# Mutating a nanobody against MoaD

The target is the molybdenum cofactor biosynthesis protein MoaD from Halorhodospira halochloris.

Target sequence: MSTTKEHIAVYIEFFGAFREYGTGVELSLESGCRAEQVKLALESTIGSGAANLLTHSVLADEEQILGPDWQLDKPAHLAILPPVSGG

Starting nanobody, numbered sequentially: QVQLVESGGGLVQAGDSLRLSCAASGRSISTFNLGWFRQALGKEREFVAVISWSGGSTYYTDSVKGRFTISRDNAKNTVYLQMNSLKPEDTAVYYCARLFVFNENYAYDESNYDYWGQGTQVTVSS

In silico complex, binder last:
Amino acid sequence: MSTTKEHIAVYIEFFGAFREYGTGVELSLESGCRAEQVKLALESTIGSGAANLLTHSVLADEEQILGPDWQLDKPAHLAILPPVSGG
Amino acid sequence: QVQLVESGGGLVQAGDSLRLSCAASGRSISTFNLGWFRQALGKEREFVAVISWSGGSTYYTDSVKGRFTISRDNAKNTVYLQMNSLKPEDTAVYYCARLFVFNENYAYDESNYDYWGQGTQVTVSS
């Protein structure tokens, strides 16, 4: 049977150097998106000028930094965090 | 809208104790990691302590370990900083703020906090 992909609301709050792009943004993304795909969608929204910053940045929810196994499965409030010193 | 308001500061003598409060309005703090920073005159604001939303985990800066205790009371929508064995070096304005993700790599940098309160002055005389 074909699968129907639903879109899920994601609010991404901006921290650190990302604050120059505003306080945050709401995206509508396909269920099952991984953290890297969310970062790509964020780049598309705030502009390619953020590409280098995003390359070394991480996404987090209120509990943890999102790893490669994370998938978007419900509405989410995330943060985009620039790299830490020495990272 | 969330608003954090600090209180409980004052003038005390070295060796005294003082308890600061950070009261939240607008939203419950049950999902907030909340922390304390302080800023002494002429210095940058520095991390003091943070408590996870569940209350299960805390971080402290080295200079306050064993003397300060952060705690939370979700029923009162308030986080506390119990400060014992105060030293003149603890003199500062103390600020409360929310840490988005509870992680030691991000907890020490004020740019990862929001909802900053107005601060409360603590002065420890020698």
């Amino acid at each position: 049977m074909s699968t129907t992909k639903e879109h899920i609301a994601v609010y991404i709050e901006f921290f650190g150097a990302f604050r120059e792009y505003g306080t945050g943004v709401e995206l509508s993304l396909e269920s099952g998106c991984r953290a890297e795909q969310v970062k790509l969608a964020l780049e598309s929204t705030i502009g390619s000028g953020a590409a280098n910053l995003l390359t070394h940045s991480v996404l987090a929810d209120e509990e943890q930094i999102l790893g490669p196994d994370w998938q978007l499965d419900k509405p989410a409030h995330l943060a985009i965090l620039p790299p830490v010193s020495g990272g | 809208q969330v608003q954090l308001v600090e209180s409980g500061g004052g003038l005390v003598q070295a060796g005294d104790s003082l308890r600061l409060s950070c009261a939240a309005s607008g939203r419950s703090i049950s999902t907030f990691n909340l922390g304390w920073f302080r800023q002494a005159l002429g210095k940058e604001r520095e991390f003091v302590a943070v408590i996870s939303w569940s209350g299960g985990s805390t971080y402290y800066t080295d200079s306050v370990k064993g003397r300060f205790t952060i705690s939370r009371d979700n029923a009162k929508n308030t986080v506390y900083l119990q400060m014992n064995s105060l030293k003149p070096e603890d003199t500062a304005v103390y600020y409360c703020a929310r840490l988005f993700v509870f992680n030691e790599n991000y907890a020490y940098d004020e740019s990862n906090y929001d909802y900053w309160g107005q601060g409360t002055q603590v002065t420890v005389s020698s």

Every structure and outcome here is a computed prediction, and no binding has been measured.

## Tyr113Met

Binder Tyr113, in CDR3, hydrogen-bonds through its backbone to target Arg19. What does methionine here do to binding?

Predicted binding suffers relative to the template, meaning the best design so far. The mutant has no reliable pose. Methionine retains the backbone, so that bond alone does not explain the loss.

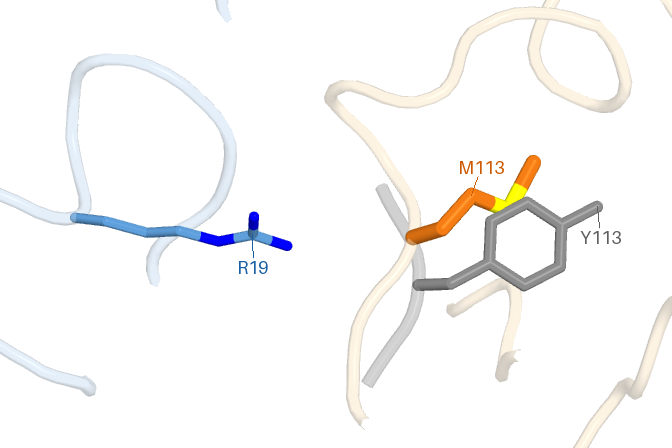
Tyr113Met near target Arg19, with the old side chain gray, the new one orange and target residues blue. Throughout, dashed lines are the polar contacts of just the one model drawn; a bond that most other predictions lack is treated as absent in the text.

## Phe100Gly

CDR3's Phe100 rests against target Phe15, Asp61, Glu62, His77, Leu78 and Ala79. Does glycine favour binding or disfavour it?

The prediction disfavours it, and the complex becomes uncertain. Removing the ring probably empties a broad contact and loosens the loop.

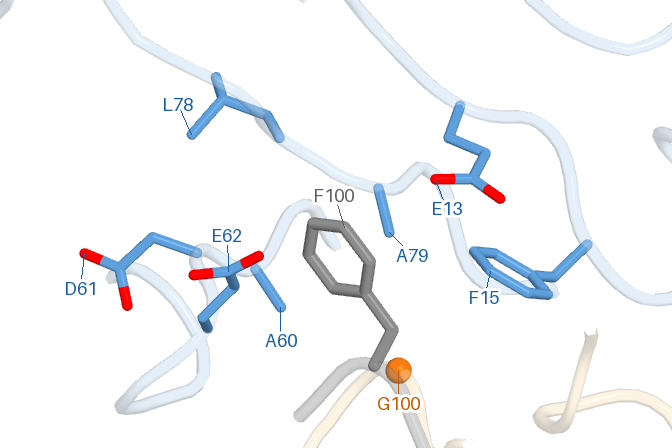
Phe100Gly overlaid on the template's pose, near target Phe15, Glu62 and Ala79.

## Phe100Gly/Tyr106Arg

This mutant alters both Phe100 and CDR3's Tyr106, which touches target Leu81 and Val84. Where does it stand?

It is predicted to fall behind the template, with no dependable pose. Phe100Gly is already unfavourable alone, so the arginine's own effect is unclear.

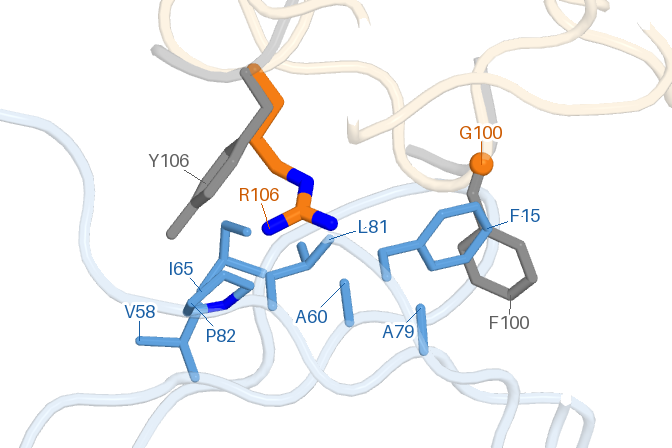
Phe100Gly/Tyr106Arg overlaid on the template's pose, near target Phe15, Ile65 and Leu81.

## Asp114Trp

CDR3's Asp114 touches target Phe15 and sits near the similarly charged Glu13. With tryptophan swapped in, does the binder hold on differently?

Yes, it is expected to lose hold, and its placement is uncertain. The charge repulsion goes, but the large ring may not fit.

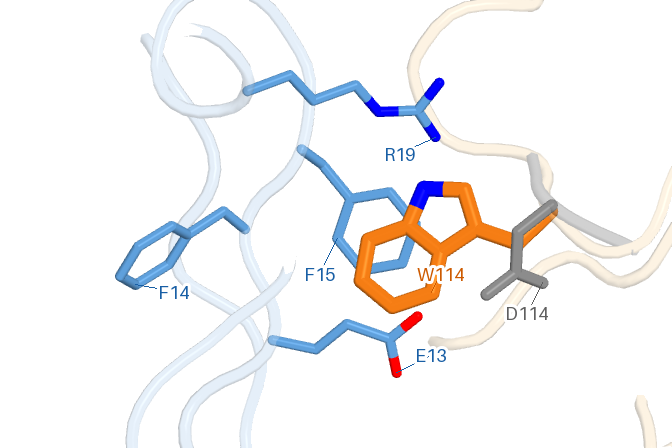
Asp114Trp overlaid on the template's pose, near target Glu13, Phe15 and Arg19.

## Phe100Leu

What is the effect of leucine where binder Phe100 meets the target's Phe15 and Ala79 patch?

Modelled binding suffers, and no convincing pose emerges. Hydrophobicity alone seems insufficient, so the ring's size and flat shape probably matter.

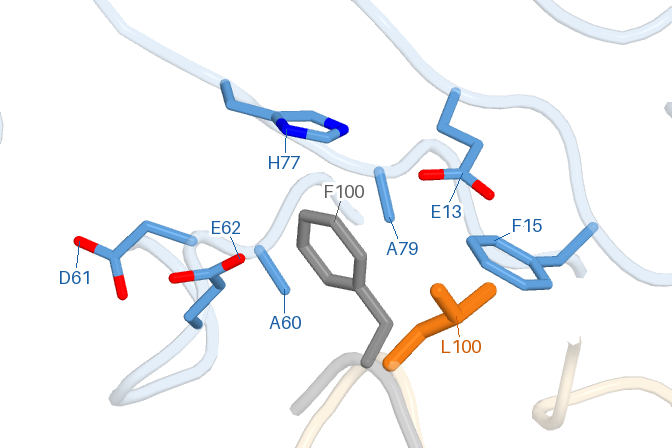
Phe100Leu overlaid on the template's pose, near target Phe15, His77 and Ala79.

## Phe100Glu

Binder Phe100's neighbours include target Asp61 and Glu62. Does glutamate in its place favour binding?

No, the prediction goes against it and leaves the pose unresolved. Like glycine and leucine, glutamate lacks the ring, and it probably adds repulsion from those acids.

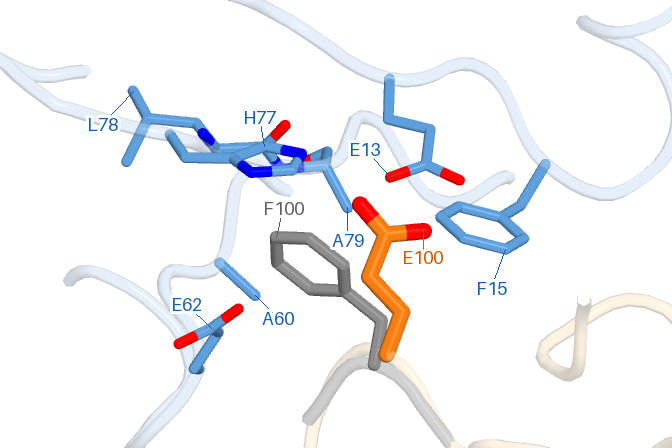
Phe100Glu overlaid on the template's pose, near target Glu13, Phe15 and Glu62.

## Val101Thr

CDR3's Val101 lies against target Ala60 and Gln64. Where does the threonine mutant stand?

It is about level in the prediction, so the template stays. The similarly shaped threonine keeps both contacts and hydrogen-bonds to target Asp61's backbone. Binder Arg98 loses its salt bridge to target Glu62, perhaps cancelling the gain.

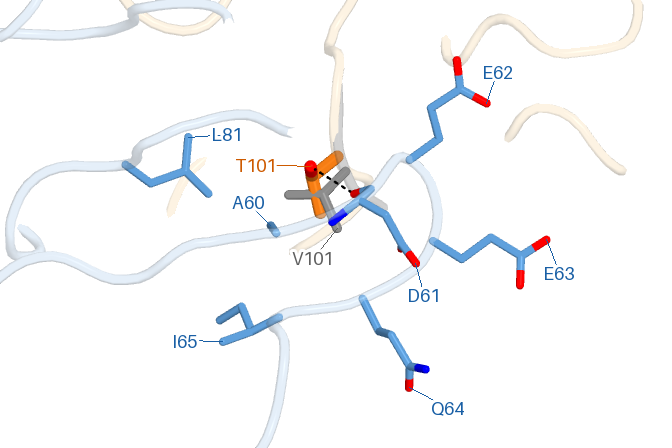
Val101Thr near target Ala60, Asp61 and Gln64.

## Asp114Tyr

If tyrosine replaces binder Asp114, beside target Glu13 and Phe15, does the grip change?

Yes, the computed grip weakens, with no trustworthy pose. As with tryptophan, bulk may outweigh the benefit of removing the charge.

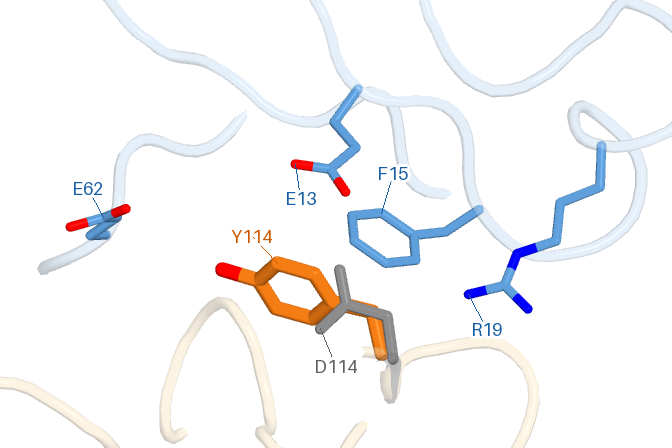
Asp114Tyr near target Glu13, Phe15 and Arg19.

## Asn112Val

CDR3's Asn112 only grazes target Phe15 and Leu81. How does valine affect binding?

Predicted binding improves greatly, and this mutant becomes the template. Val112 settles against both residues. Their nonpolar surface probably suits valine better than an amide, which prefers hydrogen-bond partners.

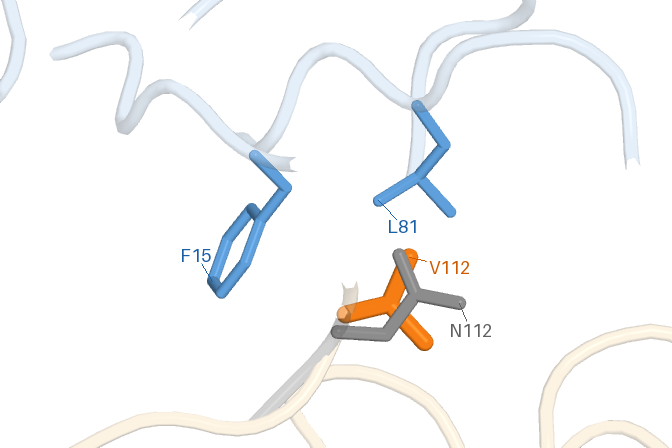
Asn112Val near target Phe15 and Leu81.

## Thr31Gln/Asp114Leu

CDR1's Thr31 has no stable target contact, while Asp114 still adjoins target Glu13 and Phe15. Does this pair of mutations favour binding?

It disfavours modelled binding and is dropped. Gln31 brushes target Glu62, and Leu114 keeps the Phe15 contact. However, binder Arg98 loses its salt bridge to Glu13, and binder Tyr106 loses a contact with Val58. Leucine may crowd the site, but neither mutation is tested alone.

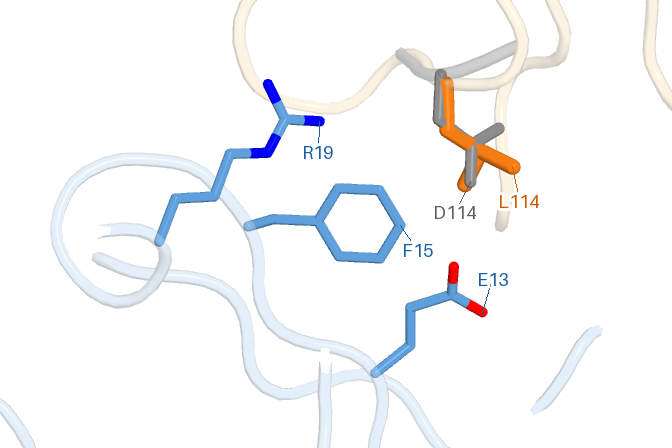
Asp114Leu near target Glu13, Phe15 and Arg19.

## Asp114Ser

Where does a mutant stand with serine replacing binder Asp114, next to target Glu13 and Phe15?

It is predicted to be ahead and becomes the template. Ser114 only skims target Glu13, Phe15 and Arg19, while binder Asp109 gains contact with Val84. Serine probably relieves the repulsion without the bulk of tryptophan, tyrosine or leucine.

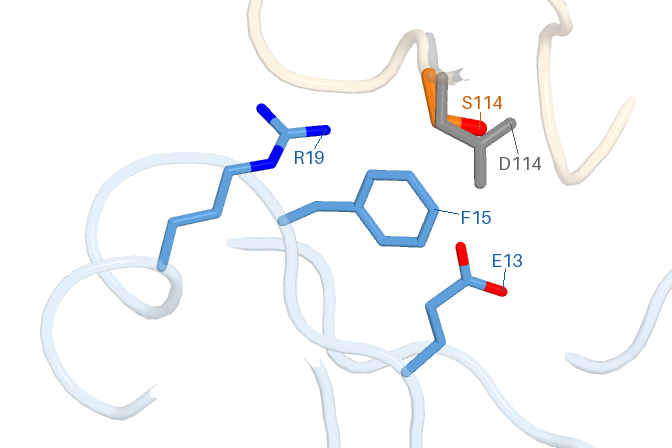
Asp114Ser near target Glu13, Phe15 and Arg19.

## Val101Arg

If arginine replaces binder Val101 against target Ala60 and Gln64, does the binder hold on differently?

Yes, its predicted hold is far weaker, and the pose becomes unreliable. Despite the acidic target residues nearby, this spot seems to need something compact, like valine or threonine.

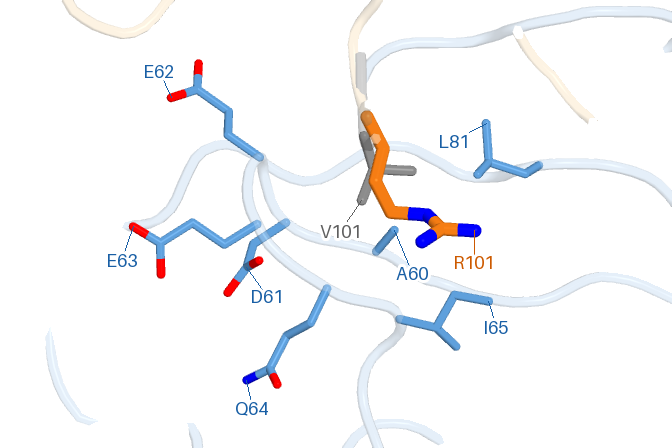
Val101Arg near target Ala60, Asp61, Glu63 and Gln64.

## Asp109His

CDR3's Asp109 now touches target Val84. What is the effect of histidine here?

Computed binding improves, and the mutation joins the template. His109 contacts target Val84, Ser85 and Gly86 and hydrogen-bonds to Ser85's backbone, while binder Ser114 closes onto Phe15. The ring probably offers the target's tail more surface than aspartate does.

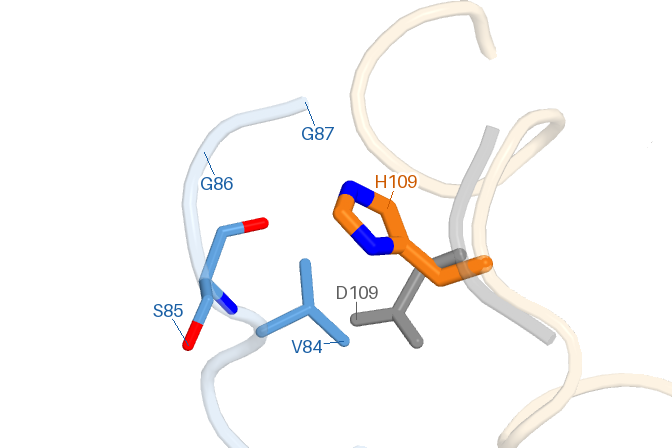
Asp109His near target Val84, Ser85 and Gly86.

## Trp53Ser

CDR2's Trp53 makes no lasting target contact. Does serine favour binding or disfavour it?

Neither, by the prediction, so the template is unchanged. Serine makes no lasting contact either, suggesting that this position lies outside the interface.

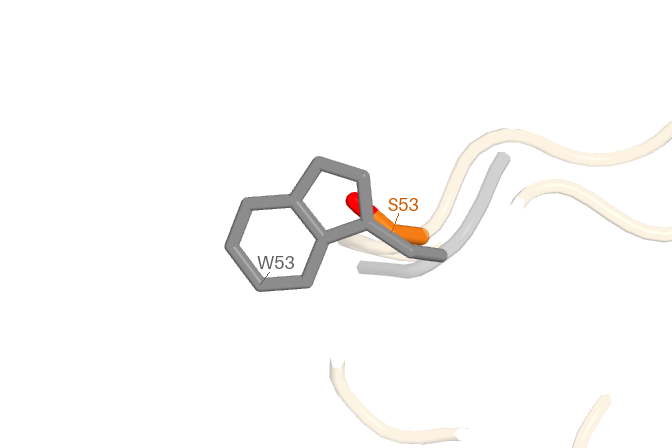
Trp53Ser, with no target residue close enough to draw.

## Tyr106Val

Binder Tyr106 now spans target Val58, Ile65, Leu81 and Val84. Where does the valine mutant stand?

It falls far behind the template in the prediction. Val106 merely brushes Ile65, and binder Val112 loses contact with target Phe15. Valine seems too short to cover this hydrophobic patch.

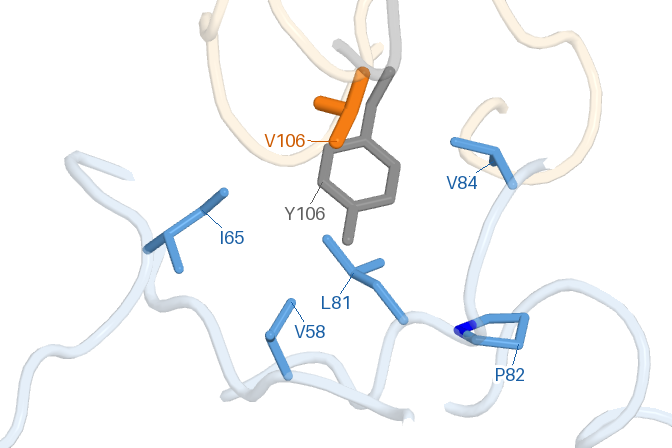
Tyr106Val near target Val58, Ile65, Leu81 and Val84.

## Glu104Pro

CDR3's Glu104 has no consistent target contact. Does swapping in proline change the hold?

Not really: predicted binding is much the same, and the template stays. Proline also has no consistent contact, and the loop seems to tolerate its rigidity, although binder Ser114 slips off target Phe15.

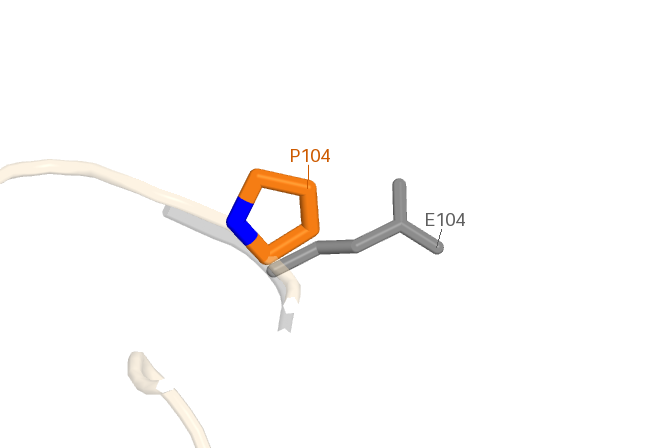
Glu104Pro, with no target residue close enough to draw.

## Phe32Asp/Asn105His

CDR1's Phe32 makes no regular target contact, and CDR3's Asn105 only grazes target Val84. How do these mutations together affect binding?

Predicted binding improves, and both enter the template. His105 rests against Val84 and Asp32 makes no regular contact, while binder Val112 and Ser114 lose their packing against target Phe15. The histidine contact may help, but the credit cannot be assigned to either mutation.

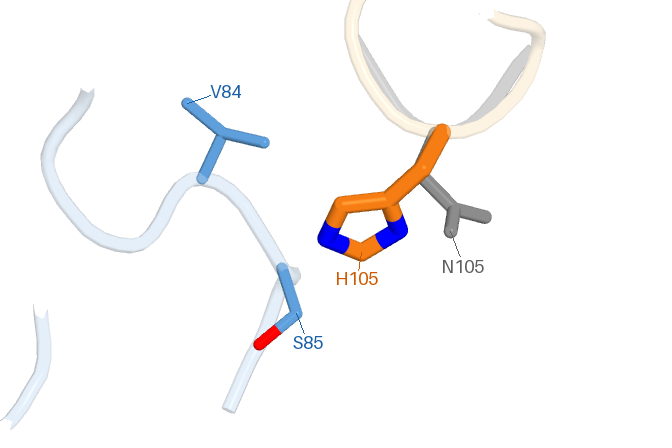
Asn105His near target Val84 and Ser85.

## What does this target want from a binder?

The best design overall is Phe32Asp/Asn105His/Asp109His/Asn112Val/Asp114Ser. It has a confidently modelled interface and is predicted to bind far better than the start.

Final sequence: QVQLVESGGGLVQAGDSLRLSCAASGRSISTDNLGWFRQALGKEREFVAVISWSGGSTYYTDSVKGRFTISRDNAKNTVYLQMNSLKPEDTAVYYCARLFVFNEHYAYHESVYSYWGQGTQVTVSS

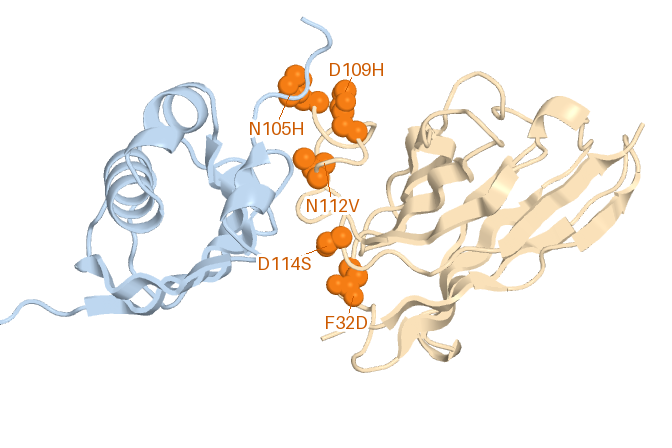
The final complex, with the target pale blue, the binder pale orange and side chains differing from the start as orange spheres.

The predictions favour an interface carried by CDR3. They prefer phenylalanine at binder position 100, against target Phe15 and Ala79, and tyrosine at 106, across Val58, Ile65, Leu81 and Val84. Compact side chains suit binder positions 101 (valine or threonine), 112 (valine, against target Leu81) and 114 (serine, near target Glu13). Histidine is favoured beside target Val84 at 109 and, less certainly, at 105.

The final model also retains binder Arg98's salt bridge to target Glu62, along with backbone hydrogen bonds from binder Ser111 to Gly16 and Arg19 and from binder Tyr113 to Arg19.

The predictions argue against removing the rings at binder positions 100, 106 or 113, placing arginine at 101, or having bulk or negative charge at 114. The mutations tried at 53 and 104 make little predicted difference.